# Design review: an antibody Fv against an RNA-binding domain of Adar

An isoleucine on a lysine-rich helix marked this site, offering a hydrophobic foothold among positive charges. The target was the double-stranded RNA-binding (DRBM) domain of the Drosophila melanogaster editase Adar.

Target sequence: QPKNTVAMLNELRHGLIYKLESQTGPVHAPLFTISVEVDGQKYLGQGRSKKVARIEAAATALRSFIQ

Starting Fv: VH: EVQLVESGGGLVQPGGSLRLSCAASGFTFSKYYMNWVRQAPGKGLEWVGEIESEADGYTTHYAESVKGRFTISRDDSKNSLYLQMNSLKTEDTAVYYCAREPDYFVDPSVEGFGLDPWGQGTTVTVSS VL: DIVMTQTPLSLSVTPGQPASISCKSSQSLSFDIGNYFLNWVLQKPGQSPQRLIYEGSNRVSGVPDRFSGSGSGTDFTLKISRVEAEDVGVYYCMQNQHPVTFGQGTKLEIK

Here is the predicted structure of the unmutated complex.
Amino acid sequence: QPKNTVAMLNELRHGLIYKLESQTGPVHAPLFTISVEVDGQKYLGQGRSKKVARIEAAATALRSFIQ
Amino acid sequence: EVQLVESGGGLVQPGGSLRLSCAASGFTFSKYYMNWVRQAPGKGLEWVGEIESEADGYTTHYAESVKGRFTISRDDSKNSLYLQMNSLKTEDTAVYYCAREPDYFVDPSVEGFGLDPWGQGTTVTVSS
Amino acid sequence: DIVMTQTPLSLSVTPGQPASISCKSSQSLSFDIGNYFLNWVLQKPGQSPQRLIYEGSNRVSGVPDRFSGSGSGTDFTLKISRVEAEDVGVYYCMQNQHPVTFGQGTKLEIK
């Protein structure tokens, strides 16, 4: 089974910091936007939970390594 | 070694209150989400609720069956998780477990998201 | 809430024989390619639950390799290649998107 996106990114870069950029939408159905900075570049992810938003931010950052 | 130990279970009458505690050791408690899960006699596992980490603002979430009656709190200085149970009903009779939610945004060496470890459980009996 | 449906609910196995447990979710549990918000948990008699499998198919450290998880999307399977006496207990599938929900459990017994 392939490694998950976050594990793969962590192998490429250590000590990554995820930051909540915004929480929008109604209280009962929030949309979270989270960023991660890798090599001076900011990558964003969105999700209905902070966990999903962080995963999406990591996936966006990882795609920059794959082309 | 990561350990979780629940306490505070006992016999209580319907309408009564009880406070459960979970003592944590072996990890940086404030960085992790913590959960309560219960198991009625002879039944399966039922999620009760969670409390988020310090970084995420200690937000709580509850199963519909306990919303408004149960309150989850934590004291990071004491490495302790609490469950305040009010207006208890006979259907709240169960073994109550605390469980840590591993998070590889917190520790990249953990094994995925989920509930691990679990405590040994504490028994709550609600009966007249 | 995501409904988790396990089959069978009870399983009686001769020692050394394989066992297979199915879990279906009401919604996709996809995390990313090949990884899922799906865990398998074992509760041995008189013990608290312990996690066996995470992300659909990854064994937790210390779990014997006779346990394997497979599946995708909404359909997942736990297999035990050769059941041993220590494997008796109740097996739960569990999803952890939010909120956490469990299957009904599958009781494994030795014939």
């Amino acid at each position: 089974q392939p490694k998950n996106t976050v594990a793969m990114l962590n192998e490429l870069r250590h000590g990554l910091i995820y930051k909540l950029e915004s929480q929008t939408g109604p209280v009962h159905a929030p949309l979270f936007t989270i960023s991660v900075e890798v090599d001076g570049q900011k990558y964003l992810g969105q999700g209905r939970s902070k966990k999903v938003a962080r995963i999406e931010a990591a996936a966006t950052a990882l795609r920059s390594f794959i082309q | 070694e990561v350990q979780l130990v629940e306490s505070g279970g006992g016999l209580v009458q319907p309408g009564g209150s009880l406070r459960l505690s979970c003592a944590a050791s072996g990890f940086t408690f404030s960085k992790y989400y913590m959960n309560w899960v219960r198991q009625a006699p002879g039944k399966g596992l039922e999620w009760v609720g969670e409390i988020e980490s310090e970084a995420d603002g200690y937000t709580t979430h509850y199963a519909e069956s306990v919303k408004g009656r149960f309150t989850i709190s934590r004291d990071d200085s004491k490495n302790s998780l609490y469950l305040q149970m009010n207006s208890l009903k006979t259907e709240d009779t169960a073994v109550y477990y605390c469980a840590r939610e591993p998070d590889y945004f917190v520790d990249p060496s953990v094994e995925g998201f989920g509930l691990d470890p679990w405590g040994q459980g504490t028994t709550v009996t609600v009966s007249s | 809430d995501i409904v988790m449906t396990q089959t069978p609910l009870s399983l009686s196995v001769t020692p050394g024989q394989p066992a297979s447990i199915s879990c279906k979710s009401s919604q996709s549990l996809s995390f990313d390619i090949g990884n899922y918000f799906l865990n398998w948990v074992l509760q041995k008699p008189g013990q608290s639950p312990q996690r066996l499998i995470y992300e659909g198919s990854n064994r937790v450290s210390g779990v014997p390799d006779r346990f394997s998880g497979s599946g995708s999307g909404t359909d997942f399977t736990l297999k035990i290649s050769r059941v041993e006496a220590e494997d008796v207990g109740v097996y739960y599938c569990m999803q952890n998107q939010h909120p956490v929900t469990f299957g009904q459990g599958t009781k494994l017994e030795i014939k």

Every structure and binding outcome here came from computation rather than experiment. Numbering is sequential along each chain; binder residues carry VH or VL, and unprefixed residues are the target's.

In the starting model, phenylalanines from both chains surrounded that isoleucine, I55. Acidic VH residues paired with K50, K51 and R54, while both chains met N4.

## Trial 1: VH Y104M, VL D32Q, VL N58Q

VH Y104M, VL D32Q and VL N58Q left predicted binding flat against the starting design, which remained the current lead. Methionine gave up tyrosine's hydrogen bond to N4 and contact with V6, but lay against N4 and A7 and made a backbone hydrogen bond to N10. VL Q32 preserved the hydrogen bonds to T5, and VL Q58 settled against Q1. Gains and losses may have cancelled.

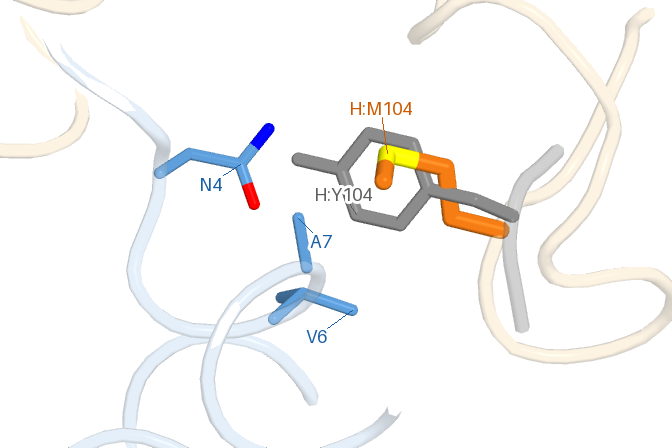
VH Y104M is shown with the old side chain gray, the new one orange, and target N4, V6 and A7 blue. Only one of the repeated predictions is pictured each time, with dashes for its possible hydrogen bonds; the description keeps to bonds found in a majority of the models.

## Trial 2: VH D56Q

VH D56Q was expected to weaken the complex and was dropped. This CDR-H2 aspartate had formed a salt bridge with R54 and held K50 through packing and a backbone hydrogen bond. Neutral glutamine only grazed Y18 and R54. Although R54 found new partners in VH Y33 and VH D103, they apparently did not compensate.

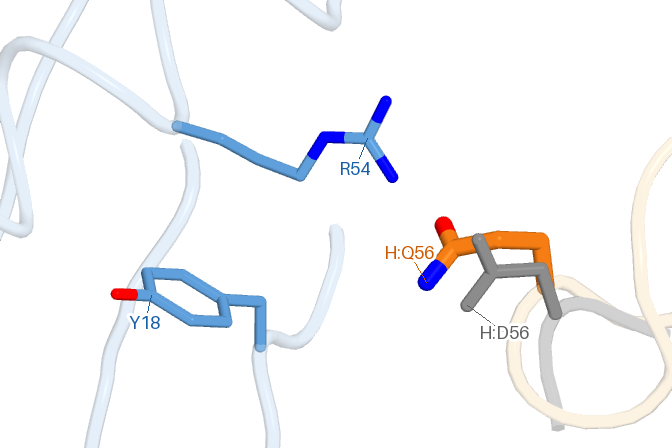
VH D56Q is shown near target Y18 and R54, with the old binder overlaid on the new pose.

## Trial 3: VH A55L, VH Y58S, VL P99H

For VH A55L, VH Y58S and VL P99H, predicted binding was far higher, and this design became the current lead. None of these CDR-H2 and CDR-L3 positions touched the target consistently before or after. The contacts did not explain the gain, and no single replacement could be credited.

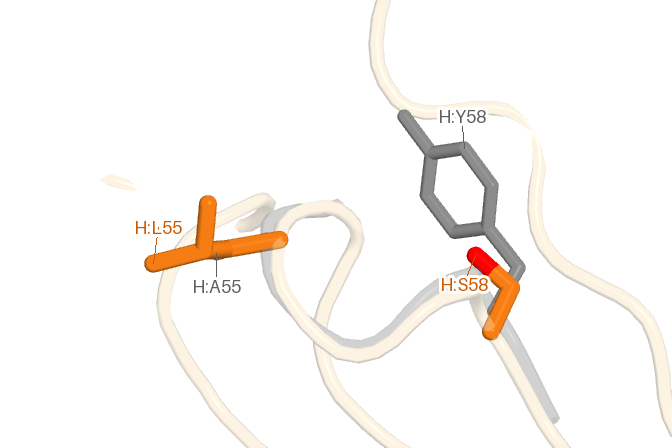
VH A55L and VH Y58S are shown, with no target residue close enough to draw.

## Trial 4: VH P102L

The VH P102L mutant was predicted to bind much as the current lead did and was not kept. Neither side chain engaged the target from this CDR-H3 position. Elsewhere, packing increased around K50, K51 and V52 and decreased at T5 and V6, possibly an even trade.

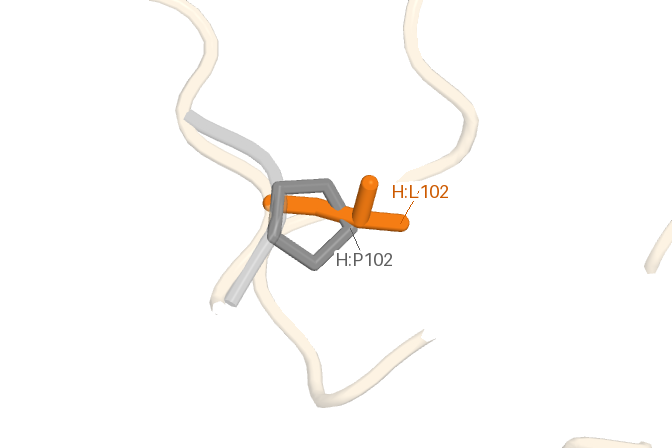
VH P102L is shown without any nearby target residue.

## Trial 5: VH E101Y

VH E101Y brought predicted binding down from the current lead and was discarded. Tyrosine lay against K51 and hydrogen-bonded to it, but the CDR-H3 glutamate's salt bridge was gone. The lysine seemed better served by an opposite charge than by a neutral ring.

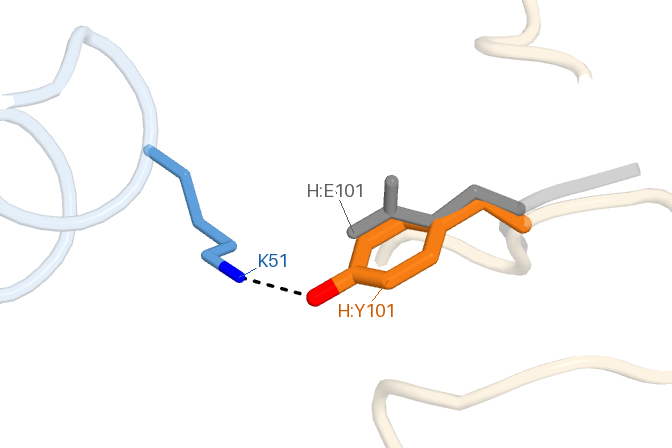
VH E101Y is shown beside target K51.

## Trial 6: VH D103S, VL V100P

VH D103S with VL V100P was expected to strengthen the complex slightly, and both entered the current lead. Neither position, in CDR-H3 or CDR-L3, made lasting target contact before or after. An effect on loop shape was conceivable, but the contacts offered no explanation.

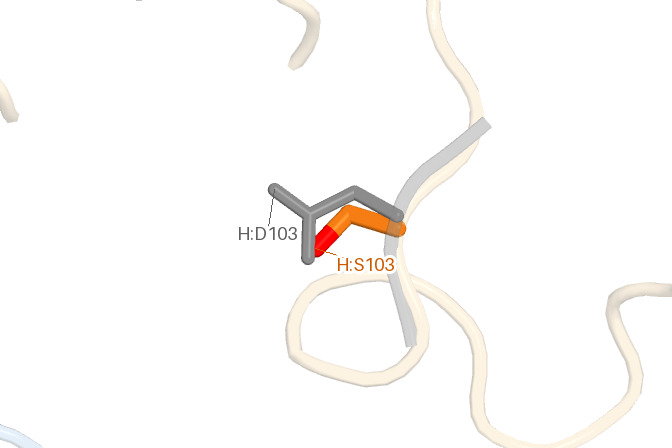
VH D103S is shown, with the target too distant to draw.

## Trial 7: VL S30R

For VL S30R, modelled binding was steady, so the current lead stood. Neither serine nor arginine found a regular target partner from this CDR-L1 position, which may be why the added charge mattered little.

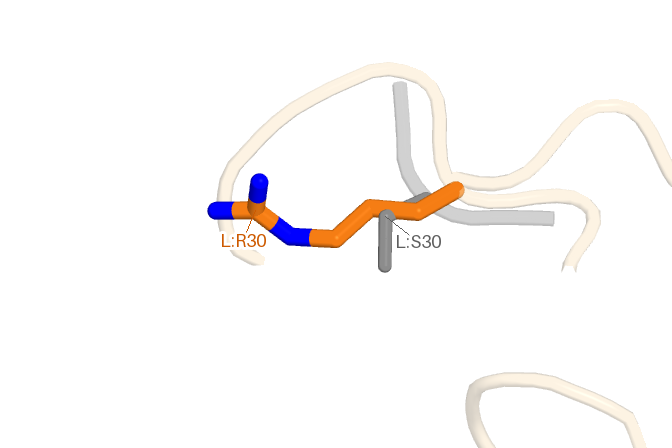
VL S30R is shown with no target residue in range.

## Trial 8: VL F31Y

The VL F31Y mutant was predicted to bind far less avidly than the current lead and was rejected. The CDR-L1 phenylalanine had rested on N4, V6 and I55; tyrosine kept N4 and I55 but lost V6. VH D56 also stopped packing against K50. The added hydroxyl may have been costly to bury in this largely nonpolar patch.

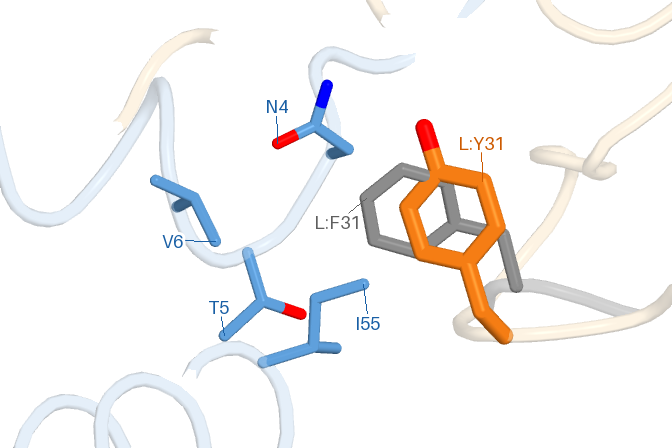
VL F31Y is shown among target N4, T5, V6 and I55.

## Trial 9: VL Q97M, VL H99P

VL Q97M and VL H99P left computed binding level with the current lead, and neither was adopted. Methionine skimmed S49, K51 and V52 as glutamine had, while VL H98 gained contact with S49. The restored proline stayed off the target. This hinted that VL H99 was dispensable, though the reversal was not tested alone.

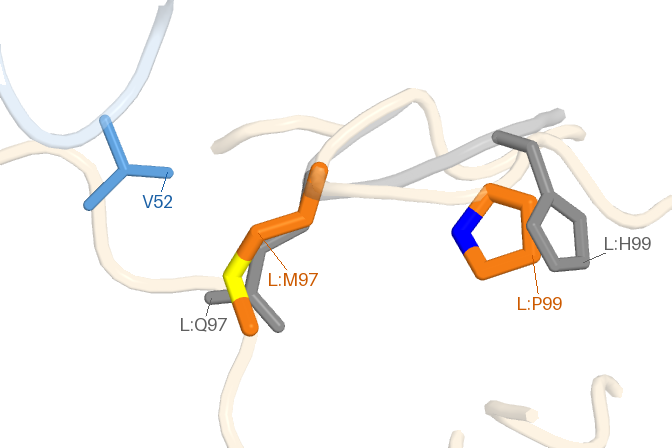
VL Q97M and VL H99P are shown with target V52.

## Trial 10: VL F37Y

VL F37Y was expected to weaken the complex greatly and was dropped. The CDR-L1 phenylalanine had lain against K51 and I55. With tyrosine, the Fv could not be placed reliably, so no new contacts could be interpreted. Poor accommodation of the hydroxyl beside I55 remained a guess.

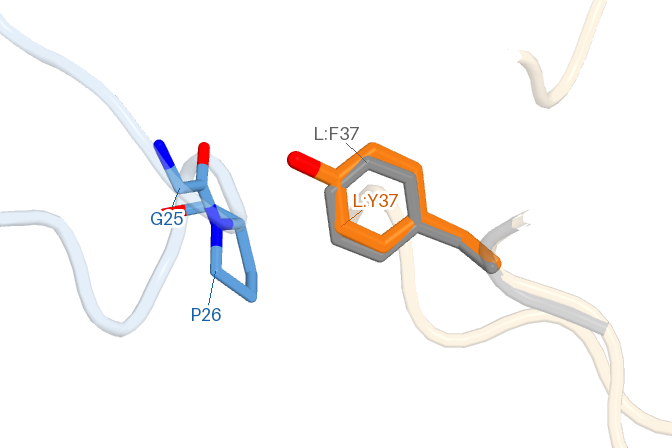
VL F37Y is shown with target G25 and P26, the old binder overlaid on the new pose.

## Trial 11: VL N96W

For VL N96W, predicted binding was lower, and the current lead stayed. Tryptophan retained this CDR-L3 position's backbone hydrogen bond to K51 and added packing there. However, VH F113 lost K51 and I55, and VH Y104 stopped packing against N4, suggesting that the bulky ring displaced CDR-H3.

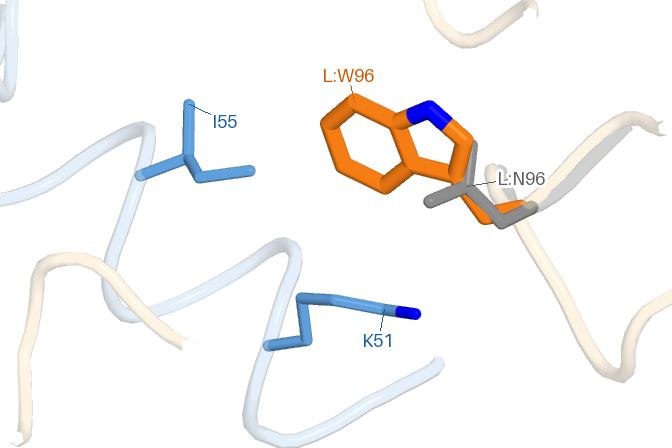
VL N96W is shown beside target K51 and I55.

## Trial 12: VL F31Y, VL S57L

The mutant with VL F31Y and VL S57L was predicted to bind far less avidly than the current lead and was discarded. VL Y31 hydrogen-bonded to N4 but again lost V6, while VH Y104 moved from N4 and V6 to Y18 and R54. In CDR-L2, leucine forfeited serine's hydrogen bond to Q1. Given trial 8, VL F31Y could have sufficed for the decline.

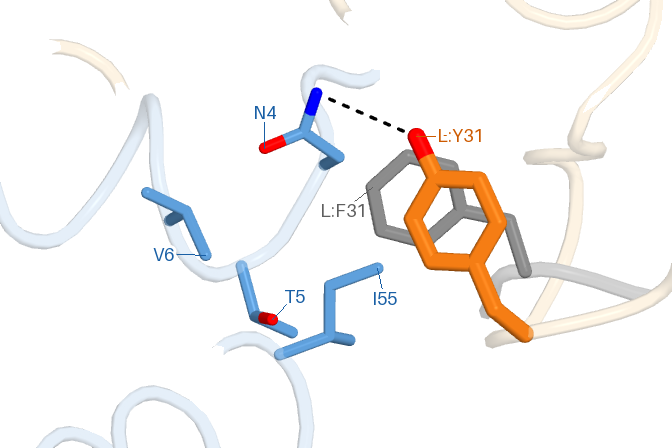
VL F31Y is shown with target N4, T5, V6 and I55.

## Trial 13: VL H98S

VL H98S left predicted binding flat against the current lead and was not retained. Histidine had only brushed R48 and K51, and serine still brushed K51, so there was probably little to lose. VL D32 also stopped packing against T5, without evident cost.

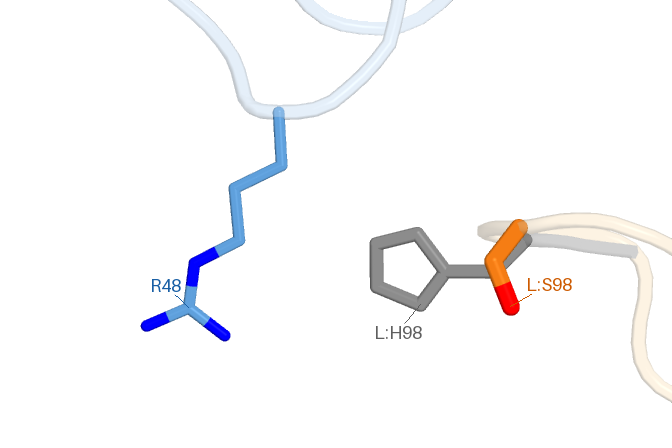
VL H98S is shown near target R48.

## Trial 14: VL F37L, VL Q97K, VL H98Y

Together, VL F37L, VL Q97K and VL H98Y were expected to weaken the complex, and none was kept. Tyrosine hydrogen-bonded to R48 and lay against R48, S49 and V52. Leucine, however, lost K51 and scarcely reached I55, while lysine remained peripheral and brought positive charge near K51. Lost aromatic packing may have outweighed the gains, but the replacements were not separated.

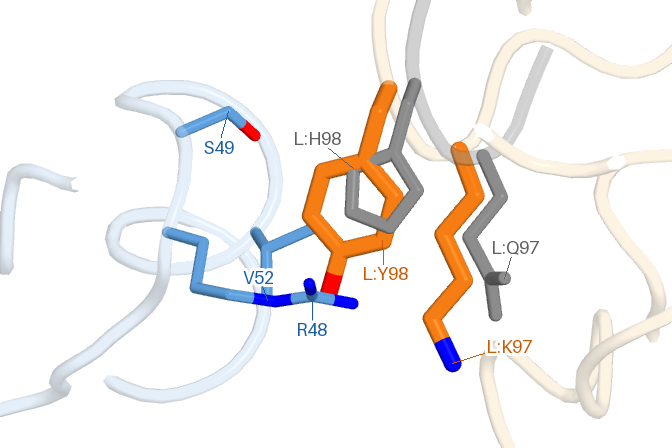
VL H98Y and VL Q97K are shown with target R48, S49 and V52.

## Trial 15: VH Y33D, VH F105G

For VH Y33D with VH F105G, modelled binding was far lower, leaving the current lead in place. VH F105 had spanned V6, Y18, R54 and I55, a surface glycine could not cover, and neighbouring CDR-H3 residues lost N10. In CDR-H1, aspartate lost tyrosine's marginal contact with K50 and R54. Removing the phenylalanine seemed the likelier cause, though it was not isolated.

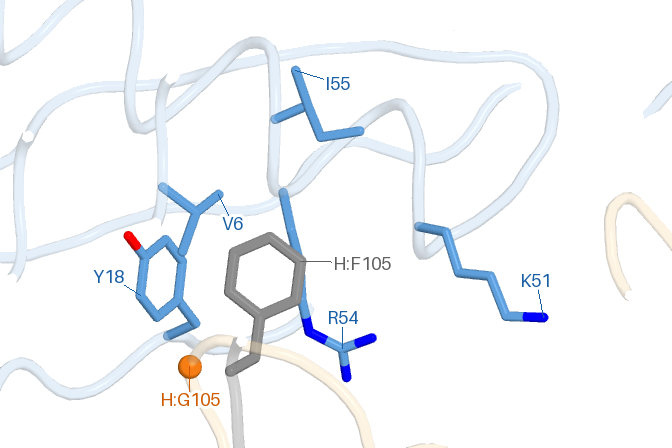
VH F105G is shown against target V6, Y18, K51, R54 and I55.

## Trial 16: VH F113Q, VL Q97I

The mutant with VH F113Q and VL Q97I was predicted to bind far less avidly than the current lead and was rejected. Glutamine surrendered the CDR-H3 ring's packing against K51 and I55 and merely grazed N4. VH Y104 also lost its hydrogen bonds to N4 and N10. VL I97 stayed peripheral, which pointed to the missing ring without proving it responsible.

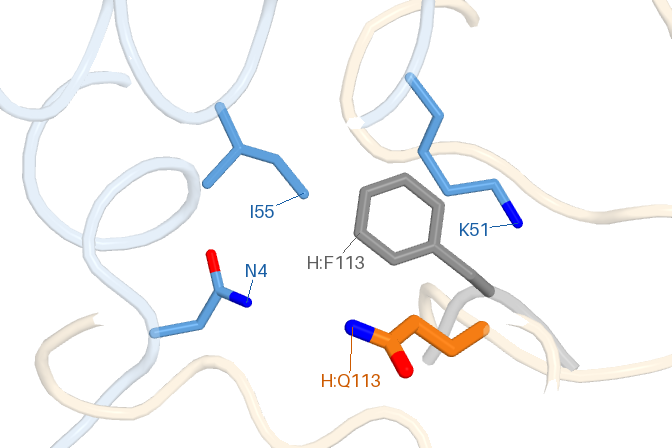
VH F113Q is shown with target N4, K51 and I55.

## Trial 17: VL F31W

VL F31W moved predicted binding slightly up from the current lead and was adopted. Tryptophan met N4, V6 and I55 just as phenylalanine had, perhaps covering them more fully. Since a larger ring fitted, tyrosine's penalty probably arose from its hydroxyl rather than its size.

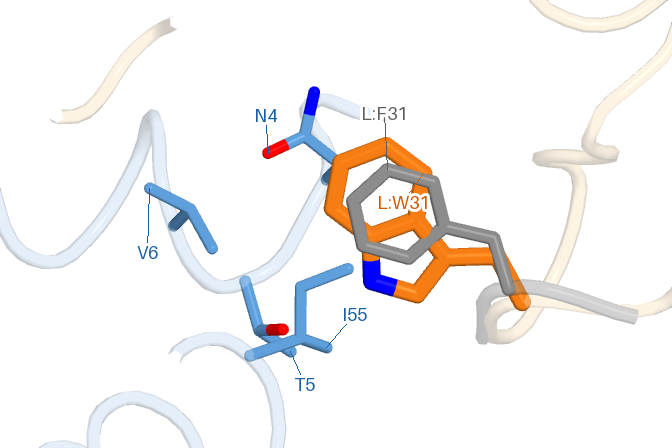
VL F31W is shown among target N4, T5, V6 and I55.

## The final design

The best design came from trial 17 and carried VH A55L, VH Y58S, VH D103S, VL F31W, VL P99H and VL V100P. It was predicted to bind far better than the start, with a confidently modelled interface.

Final Fv: VH: EVQLVESGGGLVQPGGSLRLSCAASGFTFSKYYMNWVRQAPGKGLEWVGEIESELDGSTTHYAESVKGRFTISRDDSKNSLYLQMNSLKTEDTAVYYCAREPSYFVDPSVEGFGLDPWGQGTTVTVSS VL: DIVMTQTPLSLSVTPGQPASISCKSSQSLSWDIGNYFLNWVLQKPGQSPQRLIYEGSNRVSGVPDRFSGSGSGTDFTLKISRVEAEDVGVYYCMQNQHHPTFGQGTKLEIK

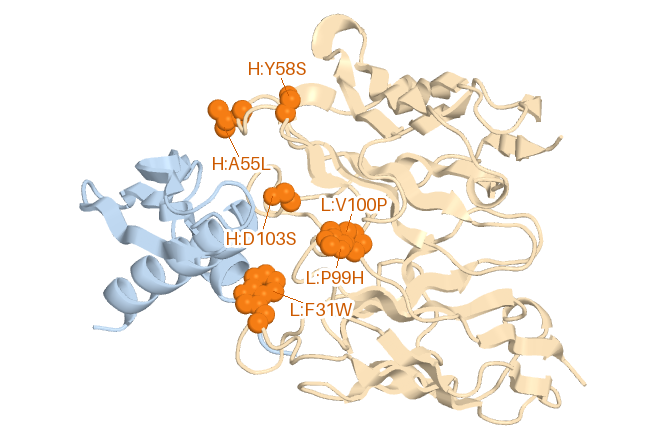
The final complex is shown with the target pale blue, the binder pale orange, and side chains that differ from the start as orange spheres.

## What this target wants from a binder

The predictions favored hydrophobic aromatics around I55 and V6: tryptophan, or nearly as well phenylalanine, at VL 31, and phenylalanine at VL 37, VH 105 and VH 113. The evidence for those VH positions came only from paired replacements. Beside this core they favored acids, with VH D56 facing R54 and VH E101 facing K51.

VH Y104 and VL D32 supplied hydrogen bonds to N4 and T5, although methionine and glutamine were tolerated there in combination. VH E52 paired with K50 but was never varied. The largest predicted gain came from loop replacements outside the contact surface, best retained as a group.

The predictions argued against tyrosine at VL 31 or VL 37, tryptophan in place of the compact VL N96, neutralizing VH D56 or VH E101, and trading core rings for smaller or polar side chains.